Biochemist: The target is a CENP-V/GFA domain-containing protein from Actinomycetota: MSSPVSLPLTGGCGCGAVRFELDAPPQIAVYCHCTRCRRRSGTNAGASARVDPATFRLVAGEEHLRAWQAEGGLEKVFCGSCGSGVLARRGDDGAVMVVRMGAFDGDPGVRPSAHQYTNYAAVWQPIPDDGLPRYPERMPS

The starting antibody Fv, numbered sequentially along each chain, is: VH: QITLKESGPTLVKPTQTLTLTCTVSGFSLSFLNVNWIRQPPGKALEWLGVIRTNGPPKYNAAFMSRLTITKDNSKNQVVLTMNNMDPVDTATYYCARGGLGIAGLVFLYWGQGTLVTVSS VL: DIQMTQSPSSLSASVGDRVTITCKASQDIDSDLAWYQQKPGKAPKLLIYDSNKRLTGVPDRFSGSGYGTDFTFTISSLQPEDIATYFCQQAEEYPLTFGQGTKLEIK

Backbone model:
């Protein structure tokens, strides 16, 4: 990352009904190649950013949001009107822990720093030679 | 437009069972938790319990022996049932929920409240 | 259960005055503290969450501060429409608990 980003960051779903703002850049981003992330995103990997929940604000479209929870995970939140994945939240208090990289309007000021769960990567799309670390399973903390 | 509205007002006799319905609009009960909170006249608010999107309801231990909260997602209704009502249970009863992206267990949206009077 | 002790229980002040209300938690709740305004016959209205974060649309004269067990709510310049009861709520753990309230009147 070479330039400061303009805050707040903005984003939303594909149909425009869901809108959000983020008052600080995301903390870290990764590519996840696990089967669950591939199926959720409809492509070879999910690209998601961890955020500080206190910096996130939903601006519009709460009535369009739906959630799904896989065993042992965060609730995956998407627009019920257009299907776009937007964020993942903690179930008890609704704290937004993750925002999907593709949901930002512009450059969020961070880049994915690794590929995780590469053992499950789609056979139809080789992981690019992009210089990022590759972890066969979950990326170490 | 997000709204919550409690049924009532209600007059019940001591020992009878109270049933209140919270009808919601503008959000899905499969997406956001709904809480019941009451306020006796001139006294502090008391949190009664929450019906969650994922997992069983949680209840305030002071009331849990006689309190049940249920919901019907298709009817947009949350129902509070409280057995063995006593005059000290006279209060305004509210249903309330939080907001997405608001940190903590706080209540951004409230119903208008409904007066429940318990007397013979 | 976490008890919330609020002071004063009532307060009389003039338009333009700085008003301060305090809230003390019986145990550490970090910054998980909210402030509400309640006018007679109305539902509470959330003003401040996470100790010091003002909800969108809430006037700048309302502010909060504190961490741990001691919290303060301030109205920097009291207005006539601010007549209400104000109370805190801990948002750290169930059961969620509230202060008993401070009734604010204009002289």
């Amino acid at each position: 990352m070479s330039s400061p980003v303009s805050l707040p960051l903005t984003g939303g779903c594909g149909c425009g009904a869901v809108r959000f703002e983020l008052d600080a850049p995301p903390q870290i981003a990764v590519y996840c190649h696990c089967t669950r992330c591939r199926r959720r995103s409809g492509t070879n990997a999910g690209a998601s950013a961890r955020v500080d929940p206190a910096t996130f604000r939903l601006v519009a479209g709460e009535e369009h949001l739906r959630a799904w929870q896989a065993e042992g995970g965060l609730e995956k939140v998407f627009c019920g009107s257009c299907g776009s994945g937007v964020l993942a939240r903690r179930g008890d208090d609704g704290a937004v822990m993750v925002v999907r990289m593709g949901a930002f309007d512009g450059d969020p000021g961070v880049r994915p720093s690794a590929h995780q769960y590469t053992n499950y990567a789609a056979v139809w799309q080789p992981i690019p030679d992009d210089g990022l670390p590759r972890y066969p399973e979950r990326m170490p903390s | 437009q997000i709204t919550l509205k409690e049924s009532g007002p209600t007059l019940v006799k001591p020992t009878q069972t109270l049933t209140l319905t919270c009808t919601v609009s503008g959000f899905s009960l499969s997406f956001l938790n709904v809480n019941w909170i009451r306020q006796p006249p001139g006294k502090a608010l008391e949190w009664l319990g929450v019906i969650r999107t994922n997992g069983p309801p949680k209840y305030n231990a002071a009331f849990m022996s006689r309190l049940t909260i249920t919901k019907d997602n298709s009817k947009n209704q949350v129902v509070l049932t409280m057995n063995n009502m006593d005059p000290v249970d006279t209060a305004t009863y509210y249903c309330a929920r939080g907001g997405l992206g608001i940190a903590g267990l706080v209540f951004l949206y409230w119903g208008q409240g409904t007066l429940v009077t318990v007397s013979s | 259960d976490i008890q919330m002790t609020q002071s004063p229980s009532s307060l009389s002040a003039s338009v333009g005055d700085r008003v301060t209300i305090t809230c003390k938690a019986s145990q550490d709740i970090d910054s998980d503290l909210a402030w509400y305004q309640q006018k007679p016959g109305k539902a509470p209205k959330l003003l401040i969450y996470d100790s010091n974060k003002r909800l969108t649309g809430v006037p700048d004269r309302f502010s909060g501060s504190g961490y741990g067990t001691d919290f303060t709510f301030t109205i920097s310049s009291l207005q006539p429409e601010d007549i209400a009861t104000y109370f805190c709520q801990q948002a750290e753990e169930y059961p969620l608990t509230f202060g008993q309230g401070t009734k604010l009147e204009i002289k």

Structural biologist: All the structures and binding effects here are computed predictions, not laboratory measurements.

Biochemist: With H: and L: marking the antibody's heavy and light chains, is H:L32R a replacement I'd regret ordering?

Structural biologist: Probably; predicted binding gets worse. H:Leu32 in CDR-H1 rests against target Glu62. Arginine looks like a natural partner for that acid, but the candidate has no reliable pose, so contacts can't explain the loss.

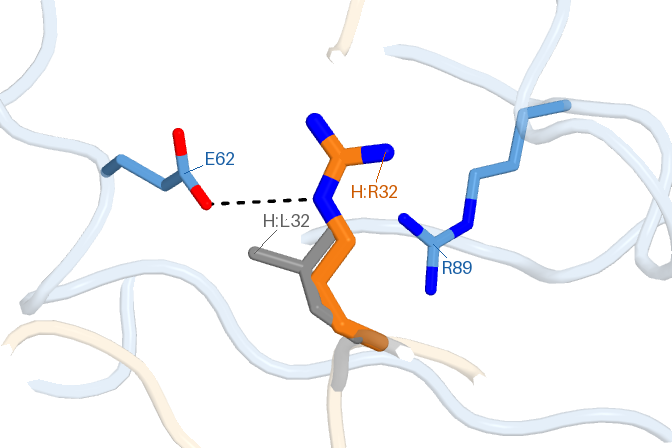
H:L32R is shown near target Glu62 and Arg89, with the old side chain gray, the new one orange and target residues blue. Throughout, dashed lines are the polar contacts of just the one model drawn; the text counts only contacts that most of the models share.

Biochemist: Is H:F31E better, worse or the same as the parent, our best design so far?

Structural biologist: Worse, by prediction. H:Phe31 in CDR-H1 lies against target Leu65, Arg66, Ala67, Val77 and Arg89, and its backbone hydrogen-bonds to Arg89. The candidate can't be placed with confidence, but a charged carboxylate probably suits this partly hydrophobic patch poorly.

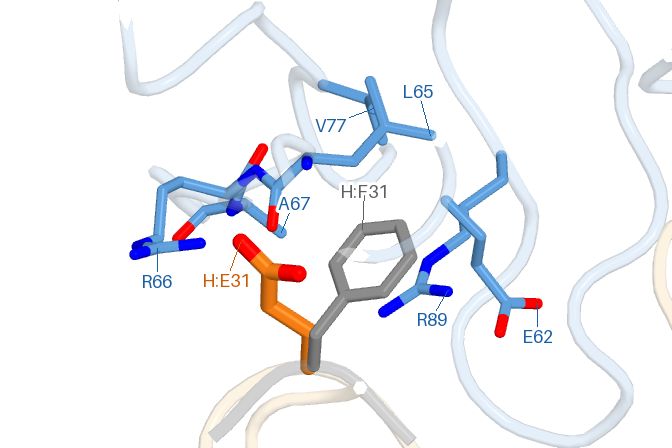
H:F31E is laid onto the parent's pose beside target Leu65, Arg66, Val77 and Arg89.

Biochemist: True or false: H:N54K with H:R97K would boost affinity.

Structural biologist: False; predicted affinity goes down. H:Asn54 in CDR-H2 hydrogen-bonds to target Gln69, and H:Arg97 in CDR-H3 forms a salt bridge with target Glu62. Lysine adds a charge at the first site and alters hydrogen-bonding geometry at the second. The new pose is uncertain, and either could be responsible.

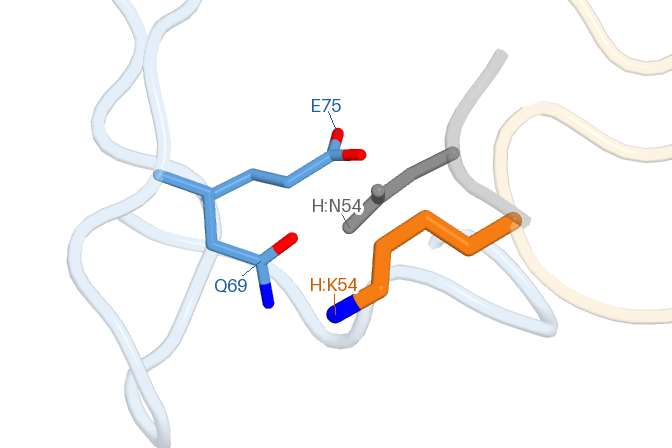
H:N54K is shown with target Gln69 and Glu75.

Biochemist: Would H:G101F bind more weakly than the parent, or more strongly?

Structural biologist: Probably neither; they are predicted to be roughly equal. H:Gly101 in CDR-H3 only grazes the target, whereas phenylalanine reaches its Phe56, Leu58, Leu65, Leu87, Arg89 and Val96, and other binder residues gain contacts too. Why that brings no benefit is unclear; losing glycine's backbone freedom may offset it. The starting design remains the parent.

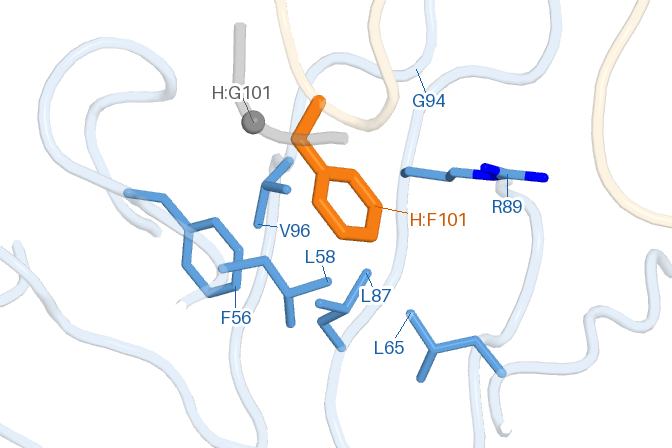
H:G101F is shown among target Phe56, Leu58, Leu65, Leu87 and Val96.

Biochemist: Explain whether H:N33Q with H:I102F gains or loses affinity.

Structural biologist: It loses affinity in the model. H:Asn33 in CDR-H1 lightly brushes target Gly91 and Asp92, as H:Ile102 in CDR-H3 does target Asp93. Larger side chains might crowd that loop, but no dependable pose emerges, and the two effects can't be separated.

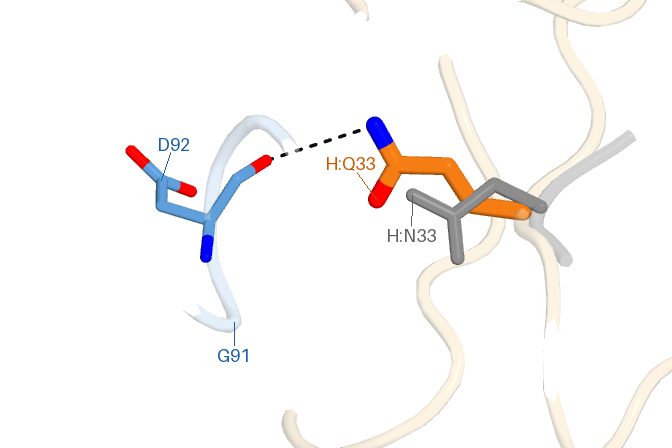
H:N33Q is shown beside target Gly91 and Asp92.

Biochemist: Should I expect H:T53R with H:L100F to keep, gain or lose binding?

Structural biologist: It is predicted to gain binding, and becomes the parent. H:Thr53 in CDR-H2 hardly reaches target Glu75 and Arg89. Arginine lies against both, despite Arg89's like charge, forming a salt bridge with Glu75 and hydrogen bonds to the target backbone at Arg90 and Gly91.

In CDR-H3, H:Leu100 contacts target Leu58 and Val96, while phenylalanine spreads across Leu58, Glu62, Leu65, Leu87 and Arg89. Both the charge pairing and the broader nonpolar cover plausibly help, though this candidate doesn't separate them.

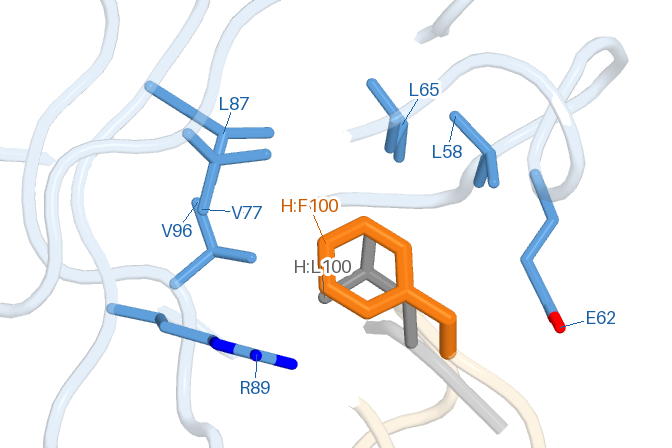
H:L100F is shown with target Leu58, Glu62, Leu65, Leu87 and Arg89.

Biochemist: Would I regret ordering H:R53Q?

Structural biologist: Probably; modelled binding gets worse. Glutamine keeps the hydrogen bond to the backbone of target Gly91, but gives up the one to Arg90, the Glu75 salt bridge and the packing. That suggests arginine's charge and reach both matter, and H:Arg53 stays.

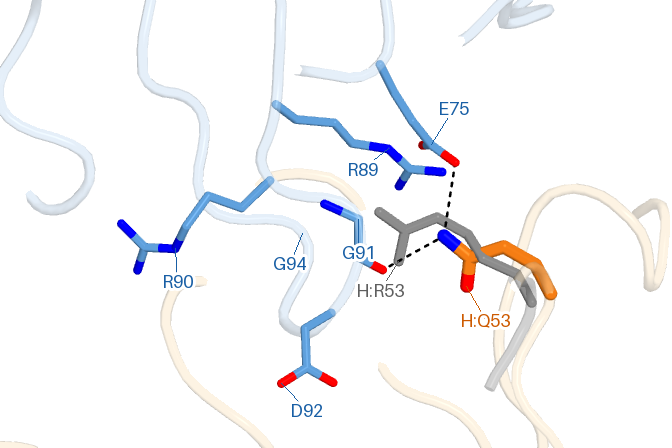
H:R53Q is shown with target Glu75, Arg89, Arg90 and Gly91.

Biochemist: Is L:D32Y better, worse or the same for binding?

Structural biologist: Better, the prediction says, so it is carried forward. L:Asp32 in CDR-L1 has no consistent contact with the target, whereas tyrosine hydrogen-bonds to target Arg90. Its longer reach may help, as may removing a negative charge from a binder facing an acidic loop.

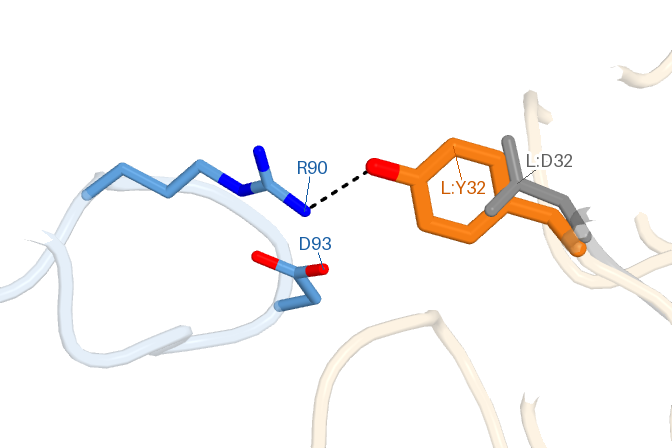
L:D32Y is shown with target Arg90 and Asp93, the old binder laid onto the new pose.

Biochemist: True or false: H:F31I with L:D50R would raise affinity.

Structural biologist: True, computed affinity goes up, and both enter the parent. H:Ile31 keeps the contacts with target Leu65 and Arg66 and the backbone hydrogen bond to Arg89, but covers less than phenylalanine. In CDR-L2, L:Arg50 only skims target Ala54, just as aspartate does.

Elsewhere, H:Arg53 trades its bond to the target backbone at Arg90 for one at Asp92, L:Tyr94 hydrogen-bonds to Asp92, and H:Phe100 reaches target Val77. The replaced residues' own contacts don't explain the gain, so it may be indirect.

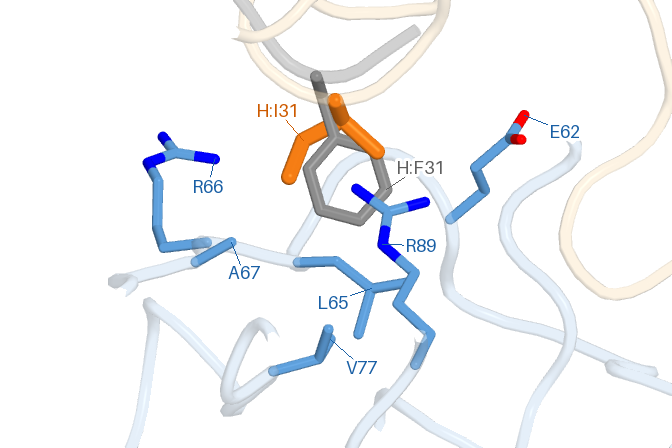
H:F31I is shown against target Leu65, Arg66, Ala67, Val77 and Arg89.

Biochemist: Would H:I31F with H:A103K be weaker or stronger than that parent?

Structural biologist: Much weaker, according to the model. H:Phe31 recovers its wider packing. H:Ala103 in CDR-H3 scarcely meets target Pro53 and Asp93; lysine presses on Pro53 and Ala95 but brings its positive charge close to target Arg90. H:Gly104 also loses its backbone hydrogen bond to target Asp93, among other shifts. Repulsion and a disturbed loop are plausible causes, though this pair alone can't assign blame.

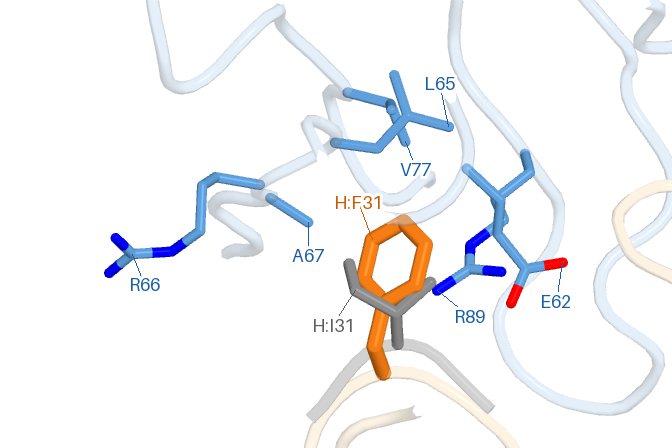
H:I31F is shown with target Leu65, Arg66, Ala67, Val77 and Arg89.

Biochemist: Does H:I102F with H:A103K gain or lose affinity, and why?

Structural biologist: It loses a great deal of predicted affinity. Both original residues make only glancing contact near target Asp93, and the candidate has no trustworthy pose. Each replacement has now appeared in two losing pairs, which casts suspicion on both without isolating either.

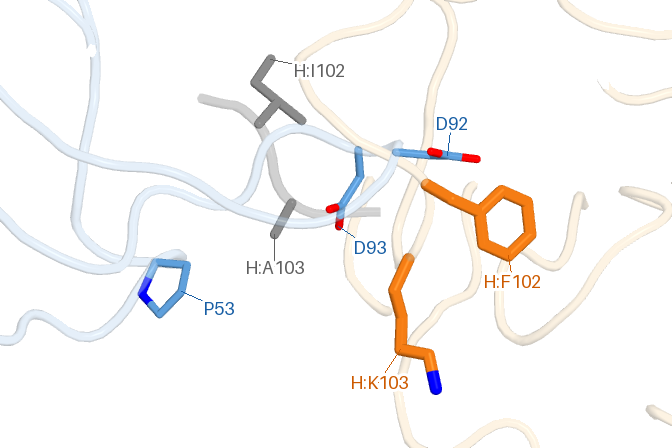
H:I102F and H:A103K are laid onto the parent's pose near target Pro53, Asp92 and Asp93.

Biochemist: Is H:I31F with H:A103P expected to keep, gain or lose binding?

Structural biologist: It is expected to gain binding, and becomes the parent. H:Phe31 again adds packing against target Ala67, Val77 and Arg89, while H:Phe100 lets go of Val77. H:Pro103 settles against target Pro53.

This candidate differs from H:I31F with H:A103K only at position 103, so proline is clearly favored over lysine there. Perhaps it supplies compact, uncharged contact and steadies the loop. Its advantage over alanine isn't isolated.

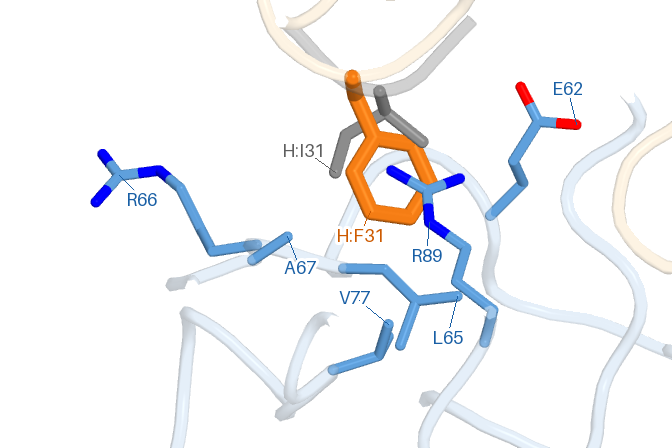
H:I31F is shown beside target Glu62, Leu65, Arg66, Ala67, Val77 and Arg89.

Biochemist: Is H:N33D with H:L105F an order I'd regret?

Structural biologist: Not really; predicted binding is about unchanged, and the parent stays. In this parent H:Asn33 hydrogen-bonds to the backbone of target Asp92, which aspartate barely reaches. In CDR-H3, H:Phe105 covers target Asp92 and Asp93 as leucine does. H:Arg52 and L:Tyr94 lose their bonds to Asp92, while H:Arg53 regains one to the backbone of target Arg90. The contacts don't fully explain why those losses cost so little.

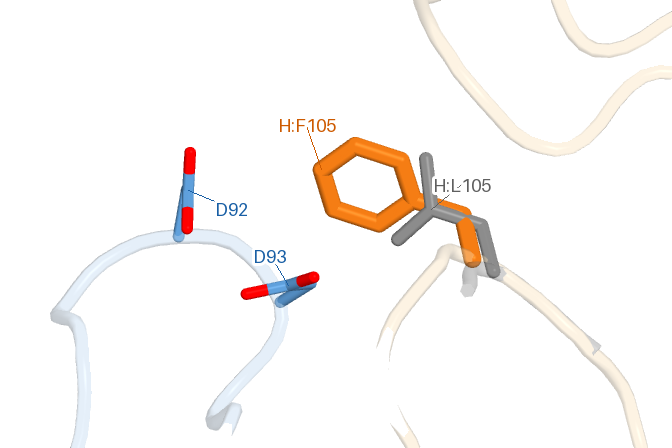
H:L105F is shown with target Asp92 and Asp93.

Biochemist: Is H:F31E with H:N33Y better, worse or the same?

Structural biologist: Far worse in the prediction. The replacements put H:Phe31's packing and H:Asn33's hydrogen bond to target Asp92 at risk, and the model settles on no convincing pose. Glutamate at H:31 is unfavorable alone in the starting design, so I can't say what tyrosine contributes.

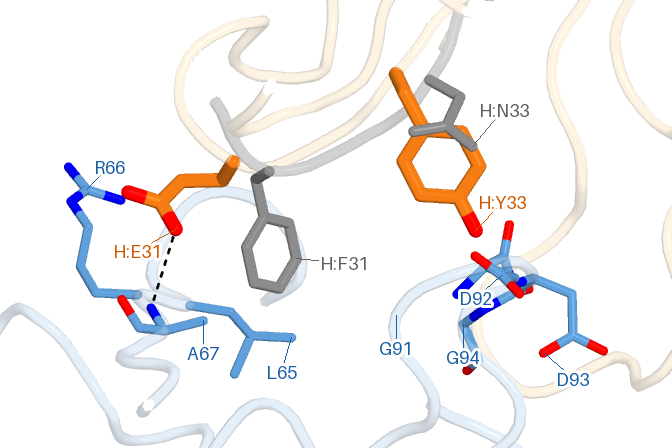
H:F31E and H:N33Y are shown with target Leu65, Arg66, Gly91 and Asp92.

Biochemist: True or false: H:F31I with H:R53T would boost affinity.

Structural biologist: False; computed affinity falls sharply. Here H:Ile31 keeps all of phenylalanine's contacts. H:Thr53 hydrogen-bonds to target Glu75, but lacks arginine's salt bridge, packing and bond to target Gly91. H:Arg52, H:Gly104 and H:Leu105 also lose contacts with target Asp92 or Asp93. I infer that removing the arginine is the likelier cause.

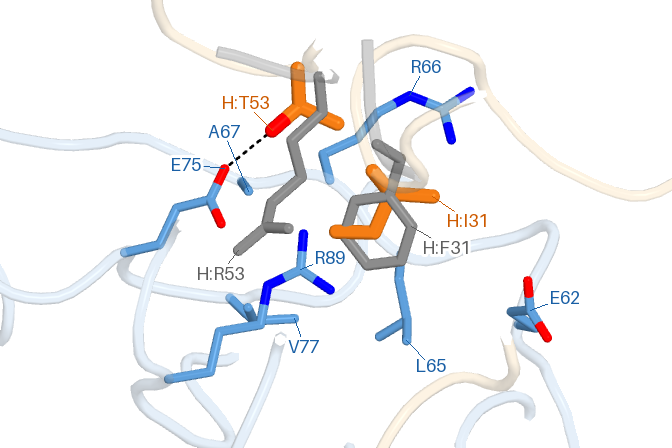
H:F31I and H:R53T are shown with target Leu65, Arg66, Glu75, Val77 and Arg89.

Biochemist: Would H:R53S bind more weakly or more strongly than the parent?

Structural biologist: Far more weakly, the model predicts. Serine is short and neutral, and only brushes target Glu75 and Arg89. The salt bridge and the bond to target Gly91 disappear, and H:Phe100 loses target Glu62 and Arg89 while picking up Val96. As a single replacement, this ties the loss to H:53.

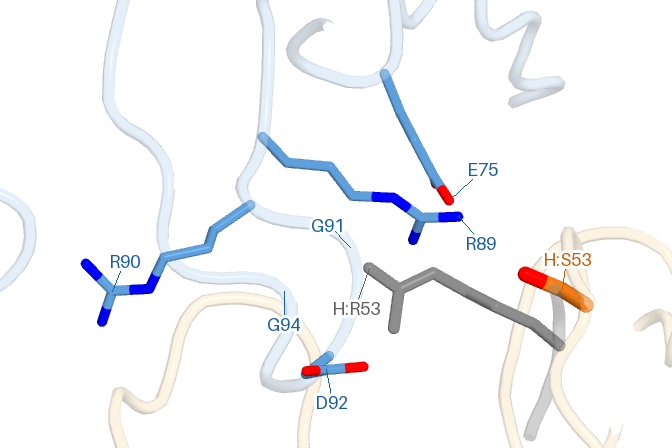
H:R53S is shown with target Glu75, Arg89, Gly91 and Asp92.

Biochemist: Which design comes out best overall?

Structural biologist: The one carrying H:T53R, H:L100F, H:A103P, L:D32Y and L:D50R, with H:Phe31 restored. It has a confidently modelled interface and is predicted to bind far better than the start.

Its sequence is: VH: QITLKESGPTLVKPTQTLTLTCTVSGFSLSFLNVNWIRQPPGKALEWLGVIRRNGPPKYNAAFMSRLTITKDNSKNQVVLTMNNMDPVDTATYYCARGGFGIPGLVFLYWGQGTLVTVSS VL: DIQMTQSPSSLSASVGDRVTITCKASQDIDSYLAWYQQKPGKAPKLLIYRSNKRLTGVPDRFSGSGYGTDFTFTISSLQPEDIATYFCQQAEEYPLTFGQGTKLEIK

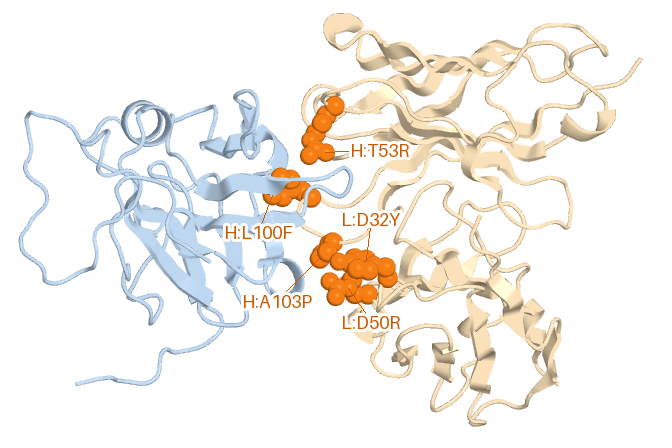
The whole final complex is shown with the target pale blue, the binder pale orange and side chains that differ from the start as orange spheres.

Biochemist: What does this target want from a binder?

Structural biologist: The predictions most clearly favor a long, positive side chain at H:53, where arginine reaches target Glu75 and the Gly91 backbone. They also favor hydrophobic cover around target Leu65 and Arg89: phenylalanine or isoleucine at H:31, and probably phenylalanine at H:100, which extends to target Phe56, Leu58 and Leu87.

Polar contacts surround that core. H:Arg97 pairs with target Glu62 and H:Asn54 with Glu75, while H:Asn33, H:Arg52 and L:Tyr94 bond to target Asp92. The H:Gly104 backbone holds target Asp93, with H:Leu105 lying against both aspartates. A compact, uncharged residue suits H:103, opposite target Pro53. Tyrosine is favored at L:32, although its bond to target Arg90 isn't among the final contacts.

The predictions disfavor glutamate at H:31, arginine at H:32, shorter neutral residues at H:53 and lysine at H:103. Extra bulk at H:33 or H:102 and lysine at H:54 or H:97 are suspect, but appear only in pairs. And as H:G101F shows, more contact alone needn't improve predicted binding.